Client: The target is the 8-oxo-dGTP pyrophosphatase MutT, a NUDIX family enzyme from Streptomycetaceae.

Target sequence: MLAPEVFAARLPRHVMSACVLVTDPADRILMLHQAHGYPGHPPWWQLPGGLADLDEKPHQTALREAYEESGIELPAAPRLRVVDYRSSVDGWPPVIDFCFDAGRVPTDTPVVLSAEHDRAAWRSHAEWQPHLQPDQRDWFASVWRARTAGVVLHLNDGREL

Starting minibinder: MPSYDVWRFKLARRRRFERGYLARIEAPDAEAAKRIAVARYPVGDDEFIAVLRGASFEIARRGDGVSEDDAVRAIAKLLHYRFR

The two are predicted to dock like this:
Amino acid sequence: MLAPEVFAARLPRHVMSACVLVTDPADRILMLHQAHGYPGHPPWWQLPGGLADLDEKPHQTALREAYEESGIELPAAPRLRVVDYRSSVDGWPPVIDFCFDAGRVPTDTPVVLSAEHDRAAWRSHAEWQPHLQPDQRDWFASVWRARTAGVVLHLNDGREL
Amino acid sequence: MPSYDVWRFKLARRRRFERGYLARIEAPDAEAAKRIAVARYPVGDDEFIAVLRGASFEIARRGDGVSEDDAVRAIAKLLHYRFR
């Protein structure tokens, strides 16, 4: 007789991640720069975010990661903007990524980085464009469109449809 | 001969880890890579080292101040960045 957890172990698996859009009153967006890349893979800018802990809901992941990475305590009920299904690659499981919108925080809100990041910056959506990797641009444009239109968008591998 | 990337993780504030790439080593398998890494890189109480190849990882040595769950979580975050 198989216990429920043994049976469940045979089911397809997905990892959950979440990130959060944090803006200031001028609609500048917070991003964090990795302190260290991989060999052959230089660091890049990301929204605050990361992998879910056991039993976390996606909004909880987003808020916890923002605090851990930036020291910012965000309001408890961020709004969902984007769900992105990211296909399996190189043995890494598929990821269901949730992007939330935490609204606006005050100008001069302190950012206290963790050891994982070496810089933080606030830039408008347009000003971020030259700093993003090519594969981030469509995804980030969808995030911003979801925010400005007040909707939720469903993406596959960073693209609508 | 397979290559393994060796990383050091040092526990920092808010249960996050400072991570540093140490080396790429050649070894016939993960167990050999772990032995080489442990012999070469001392591990403090608030640290661990891991050997990685592709999406596969092994904790080579973990200091007493670092739980296994925290170490696995830190490695998973590193791998998540690599494949995103």
């Amino acid at each position: 007789m198989l216990a429920p957890e043994v049976f469940a172990a045979r089911l397809p698996r997905h990892v959950m991640s979440a990130c959060v859009l944090v803006t200031d009153p001028a609609d500048r967006i917070l991003m964090l720069h990795q302190a260290h890349g991989y060999p052959g893979h230089p660091p890049w800018w990301q929204l605050p975010g990361g992998l879910a802990d056991l039993d976390e809901k996606p909004h909880q992941t987003a808020l916890r990661e923002a605090y851990e990475e930036s020291g910012i305590e965000l309001p408890a009920a961020p709004r969902l903007r984007v769900v992105d299904y990211r296909s399996s690659v190189d043995g890494w499981p598929p990821v269901i990524d949730f992007c939330f919108d935490a609204g606006r925080v005050p100008t001069d809100t302190p950012v206290v980085l963790s050891a994982e990041h070496d810089r933080a910056a606030w830039r408008s959506h347009a000003e971020w464009q030259p700093h993003l990797q090519p594969d981030q641009r469509d995804w980030f444009a969808s995030v911003w469109r979801a925010r400005t239109a007040g909707v939720v968008l469903h993406l596959n591998d960073g693209r609508e449809l | 001969m397979p290559s393994y990337d060796v990383w050091r993780f040092k526990l920092a504030r808010r249960r996050r880890f400072e991570r540093g790439y140490l080396a790429r080593i050649e070894a016939p398998d993960a167990e050999a890579a772990k032995r080489i890494a442990v012999a070469r890189y001392p591990v403090g109480d608030d640290e661990f080292i891991a050997v990685l190849r592709g999406a596969s990882f092994e904790i080579a040595r973990r200091g007493d101040g670092v739980s296994e769950d925290d170490a696995v979580r830190a490695i998973a975050k590193l791998l998540h960045y690599r494949f995103r």

Consultant: The structures here are computed rather than measured, so every effect on binding is a prediction.

Client: In which direction does R14N/R16K push predicted binding?

Consultant: Downward, so the starting design stays. The binder's Arg14 lies against the target's Tyr67 and Glu68 and hydrogen-bonds to their backbone. Its Arg16 forms salt bridges with the target's Glu65, Glu68, Glu69 and Glu116. The variant has no reliable placement on the target. Asparagine is shorter, and lysine keeps the charge but lacks arginine's broad hydrogen-bonding head, so either substitution could be responsible.

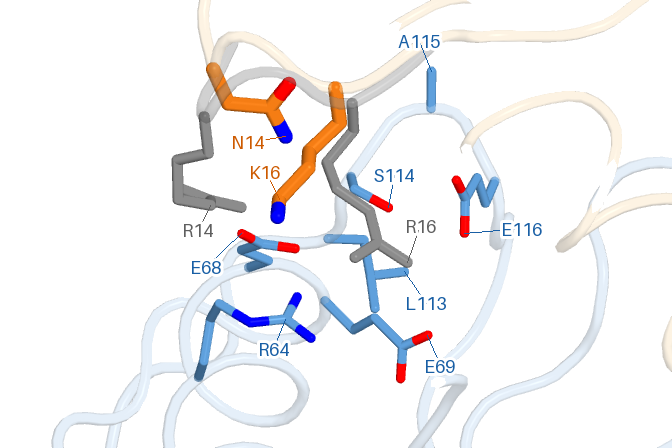
R14N/R16K is laid onto the earlier design's pose near target Arg64, Glu68, Glu69 and Glu116, with old side chains gray, new ones orange and target residues blue. Throughout, dashed lines are the polar contacts of just the one model drawn; only those that persist from model to model count as bonds in the text.

Client: What does A55G do to the modelled strength of the complex?

Consultant: It weakens it. Ala55, in a binder loop, only grazes the target's Asp90, yet with glycine the binder finds no dependable position. So faint a contact hardly explains that, though glycine may make the loop too flexible.

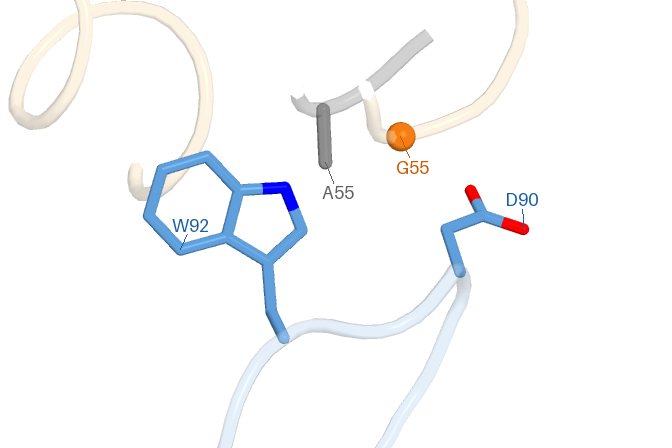
A55G is shown with target Asp90 and Trp92.

Client: Is the E18A variant predicted to be a poorer binder than the starting design?

Consultant: No, a better one, and it becomes the best design so far. Glu18, on the binder's second strand, rests against the target's Ala115, which alanine only brushes. The binder's Arg16 and Arg19 now settle against the target's Glu116, and its Arg82 hydrogen-bonds to the target's Tyr38, although Leu78 and His80 of the binder lose some packing. Removing a negative charge near an acidic surface plausibly helps.

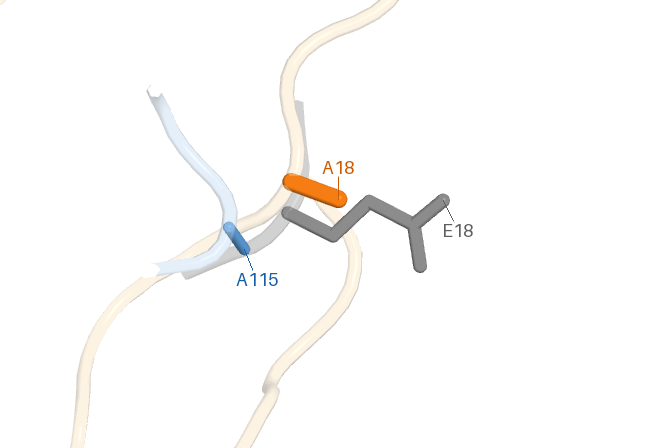
E18A is shown with target Ala115.

Client: With E18A in place, which way does Y81N move predicted binding?

Consultant: Upward, and it is carried forward. Tyr81, on the binder's second helix, sits against the target's Gln34, Trp44 and Gln46 and hydrogen-bonds to Glu69. Asparagine trades these for a hydrogen bond to Gln46. Elsewhere, the binder's Arg73 gains a salt bridge to the target's Glu68, and the hydrogen bond to the target's Tyr38 passes from the binder's Arg82 to its Leu78 backbone. A small amide may suit this polar spot and let the helix seat better.

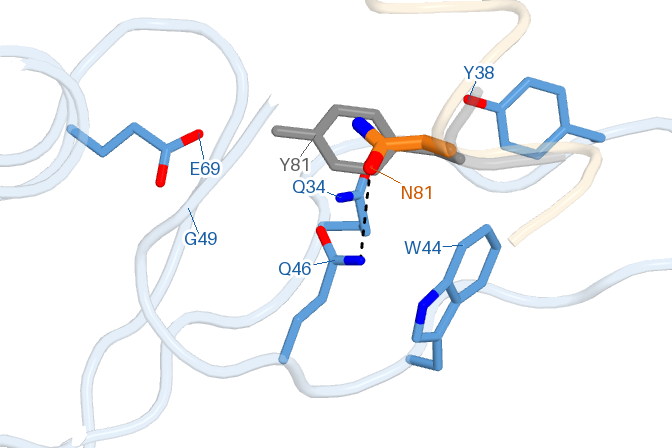
Y81N is shown with target Gln34, Trp44, Gln46 and Glu69.

Client: What does R82M do to the computed strength of the complex?

Consultant: Nothing notable, so Arg82 stays. Both arginine and methionine at this binder position lie against the target's Tyr38. That suggests the ring mainly needs a long side chain beside it, with the charge mattering little.

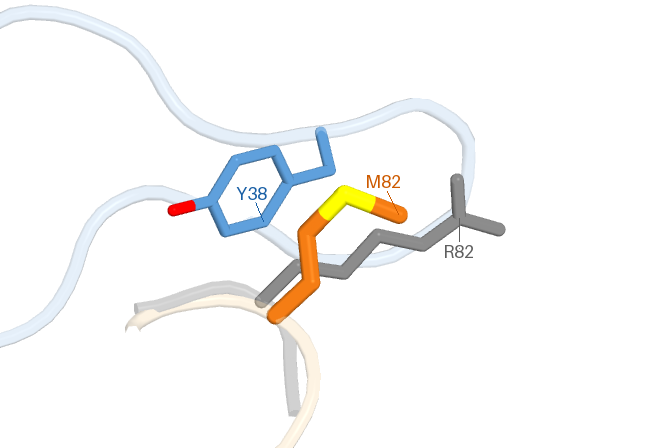
R82M is shown with target Tyr38.

Client: Is the A55R variant expected to bind more poorly than the best design so far?

Consultant: Yes, more poorly. In the current design, the binder's Ala55 nestles against the target's Gly91 and Trp92. Arginine leans on Asp90 instead, without a salt bridge. The binder's Lys77 and Arg84 pick up contacts, but its Leu78 backbone loses the hydrogen bond to the target's Tyr38. Since glycine also fares worse, a small side chain seems to fit this loop better than a long one or none.

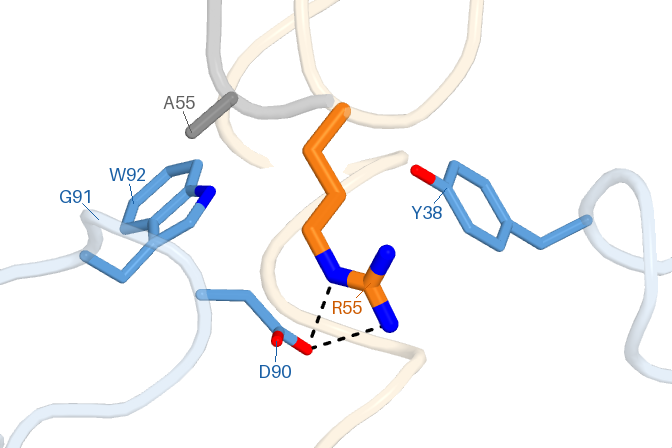
A55R is shown with target Tyr38, Asp90, Gly91 and Trp92.

Client: In which direction does R73A push modelled binding?

Consultant: Sharply downward. Arg73, on the binder's second helix, forms salt bridges with the target's Asp53 and Glu68, despite the like charge of the target's Arg64 nearby. Alanine can make no such bridges, and the binder is left without a trustworthy placement. This charge pairing looks like an anchor.

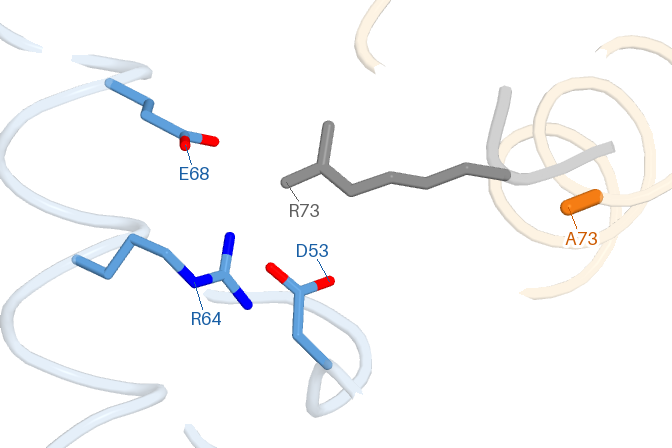
R73A is shown with target Asp53, Arg64 and Glu68.

Client: What does Y21K do to the predicted strength of the complex?

Consultant: It weakens it. Tyr21, on the binder's second strand, rests on the target's Pro39, a common pairing of rings. Lysine makes no lasting contact. The binder's Trp7 and Leu78 also lose contacts with the target's Tyr38, and its Arg73 loses the bridge to Glu68. New contacts from the binder's Leu78 and Arg84 apparently do not compensate.

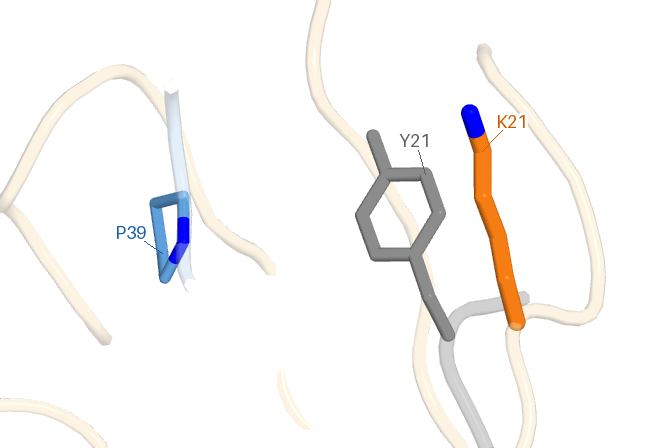
Y21K is shown with target Pro39.

Client: Is the F17L variant a poorer binder in the predictions?

Consultant: Yes, far poorer, with no convincing position on the target. The binder's Phe17 only skims the target's Ala115 and Glu116, so its contacts do not explain the loss. The ring may support the binder's own fold, holding the neighboring Arg16 in place.

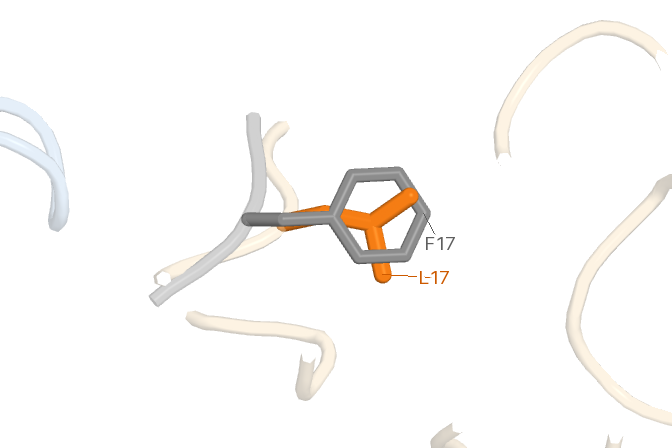
F17L is laid onto the earlier design's pose, with no target residue close enough to be drawn.

Client: Which way does F17Y/G20Y move predicted binding?

Consultant: Nowhere; it stays put, and neither substitution is kept. The binder's Tyr17 skims the target's Ala115 and Glu116 as phenylalanine does, and its Tyr20, like glycine, only grazes the target's His36. Given the leucine result, position 17 seems to need an aromatic ring, though tyrosine appears there only in this pair.

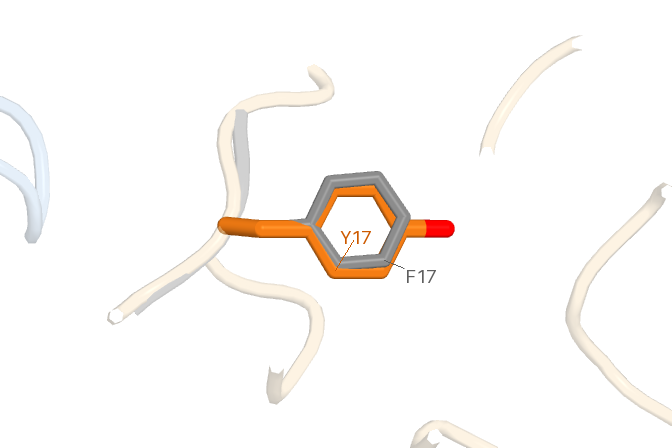
F17Y is shown with no target residue close enough to be drawn.

Client: What does L79I/F83Y do to the modelled strength of the complex?

Consultant: It strengthens it, and both join E18A and Y81N in the best design so far. On the binder's second helix, Ile79 sits against the target's Trp92 as leucine did. Tyr83 keeps phenylalanine's contacts with the target's Asp90 and Trp92, reaches Val89 and hydrogen-bonds to Asp90. The binder's Arg14, Lys77 and Asn81 also gain contacts with the target's Val112, Asp53 and Gln34, respectively. A snugger fit around Trp92 may help, but this design cannot separate the two substitutions.

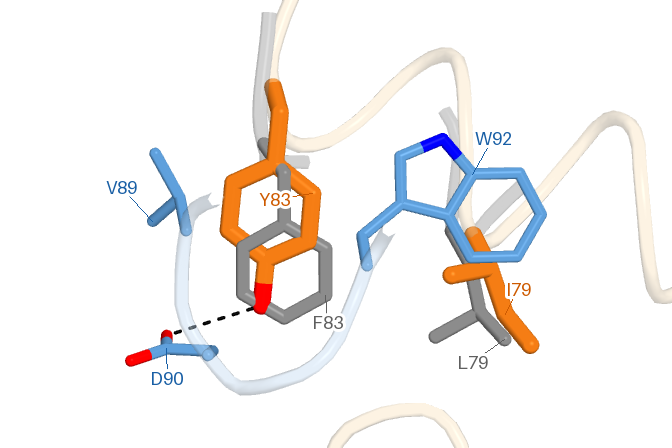
L79I/F83Y is shown with target Val89, Asp90 and Trp92.

Client: Is the R19I/A39E variant predicted to bind more poorly than that one?

Consultant: No, about equally, and it is not carried forward. The binder's Arg19 lies against the target's Glu116, whereas isoleucine meets His36. Binder position 39, on the first helix, makes no sustained target contact either way. The binder's Trp7 gains packing with the target's His36 and Pro39 while its Arg14 and Asn81 lose contacts, so the changes may cancel.

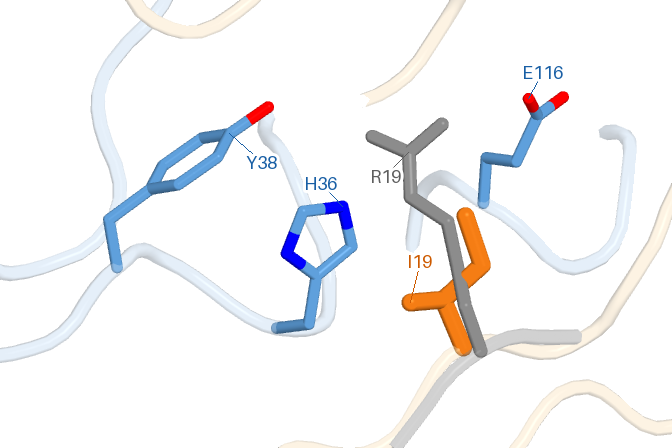
R19I is shown with target His36, Tyr38 and Glu116.

Client: In which direction does N81H/R84Q push computed binding?

Consultant: Steeply downward. The binder's Asn81 now hydrogen-bonds to the target's Gln34, Tyr38 and Gln46. Histidine keeps only the Gln46 bond and leans on Trp44. The binder's terminal Arg84 hydrogen-bonds to the target's Gln46 and the backbone of Leu47 and Gly49, while glutamine bonds to Arg86 instead. The binder's Lys77 and His80 lose contacts too. A polar network seems to unravel, but neither substitution can be blamed alone.

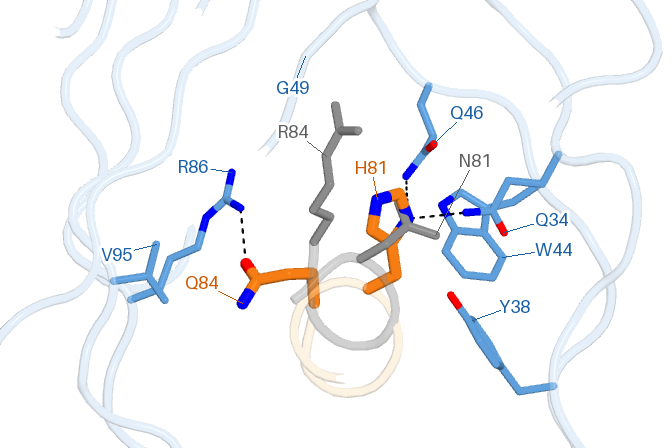
N81H/R84Q is shown with target Gln34, Tyr38, Trp44, Gln46, Gly49 and Arg86.

Client: What does Y83F do to the predicted strength of the complex?

Consultant: Nothing notable, and Tyr83 stays. The binder's Phe83 covers the same target residues, Val89, Asp90 and Trp92, without the hydrogen bond to Asp90. The hydroxyl therefore looks dispensable. Because this variant retains Ile79, it points to L79I as the likelier source of the earlier gain.

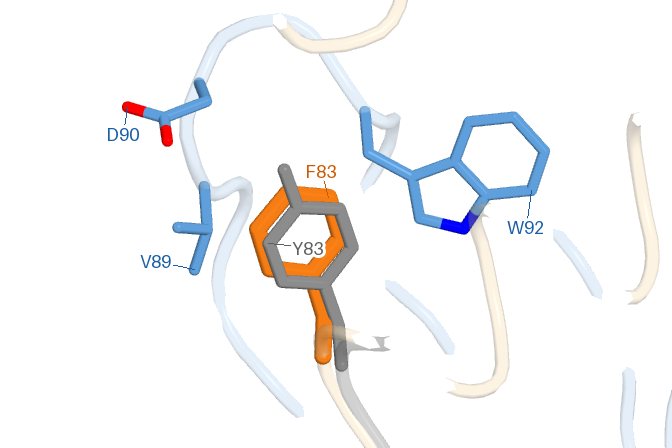
Y83F is shown with target Val89, Asp90 and Trp92.

Client: Is the R13K/N81D variant expected to be a poorer binder than the best design so far?

Consultant: Yes, a poorer one. The binder's Arg13 just brushes the target's Val112 and Leu113, and lysine makes no persistent contact. Asp81 loses asparagine's hydrogen bonds, only grazing the target's Gln34, Trp44 and Gln46, while the binder's Lys77 shifts partners and its Arg14 loses contacts. Aspartate cannot donate hydrogen bonds and brings negative charge toward an acidic region. That makes it the likelier cause, although R13K may contribute.

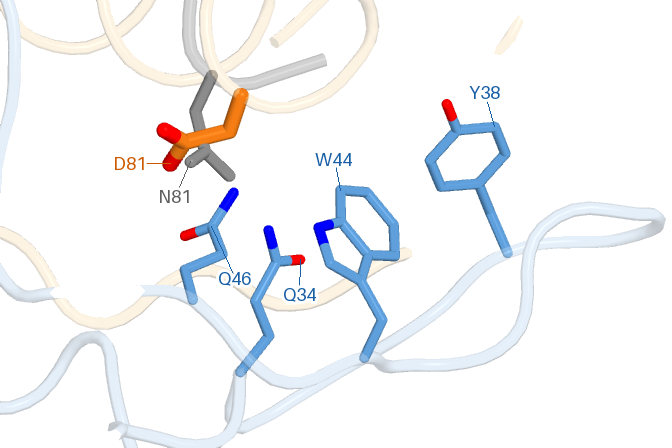
N81D is shown with target Gln34, Tyr38, Trp44 and Gln46.

Client: Which design is best overall?

Consultant: The one carrying E18A/L79I/Y81N/F83Y. It is predicted to bind far better than the starting design, with a confidently modelled interface.

Final sequence: MPSYDVWRFKLARRRRFARGYLARIEAPDAEAAKRIAVARYPVGDDEFIAVLRGASFEIARRGDGVSEDDAVRAIAKLIHNRYR

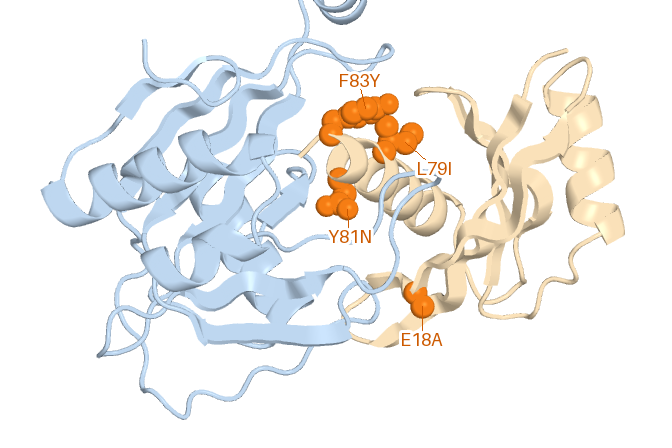
The final complex is shown with the target pale blue, the binder pale orange and the side chains that differ from the start as orange spheres.

Client: What does this target want from a binder?

Consultant: The predictions favor positive charge facing the target's Asp53, Glu65, Glu68, Glu69 and Glu116. The binder's Arg73 has the clearest support. Its Arg14 and Arg16 are supported as a pair, and Lys77 by its contacts alone. Nearby, alanine is favored over glutamate at binder position 18.

Around the target's Gln34, Tyr38 and Gln46, they favor a small neutral amide at binder position 81, with Arg84 reaching the target's backbone. Around the target's Trp92, they favor the binder's small Ala55, hydrophobic Ile79 and an aromatic ring at 83, where His80 also makes contact. Binder position 21 suits a ring against the target's Pro39, and 17 seems to need one despite its slight contact. Positions 19, 20, 39 and 82 appear more tolerant.

The predictions argue against removing the binder's Arg73, or placing glycine or arginine at 55, leucine at 17 or lysine at 21. They also disfavor tyrosine at 81 and, on the evidence of paired substitutions only, histidine or aspartate there, or shorter replacements for Arg14, Arg16 and Arg84.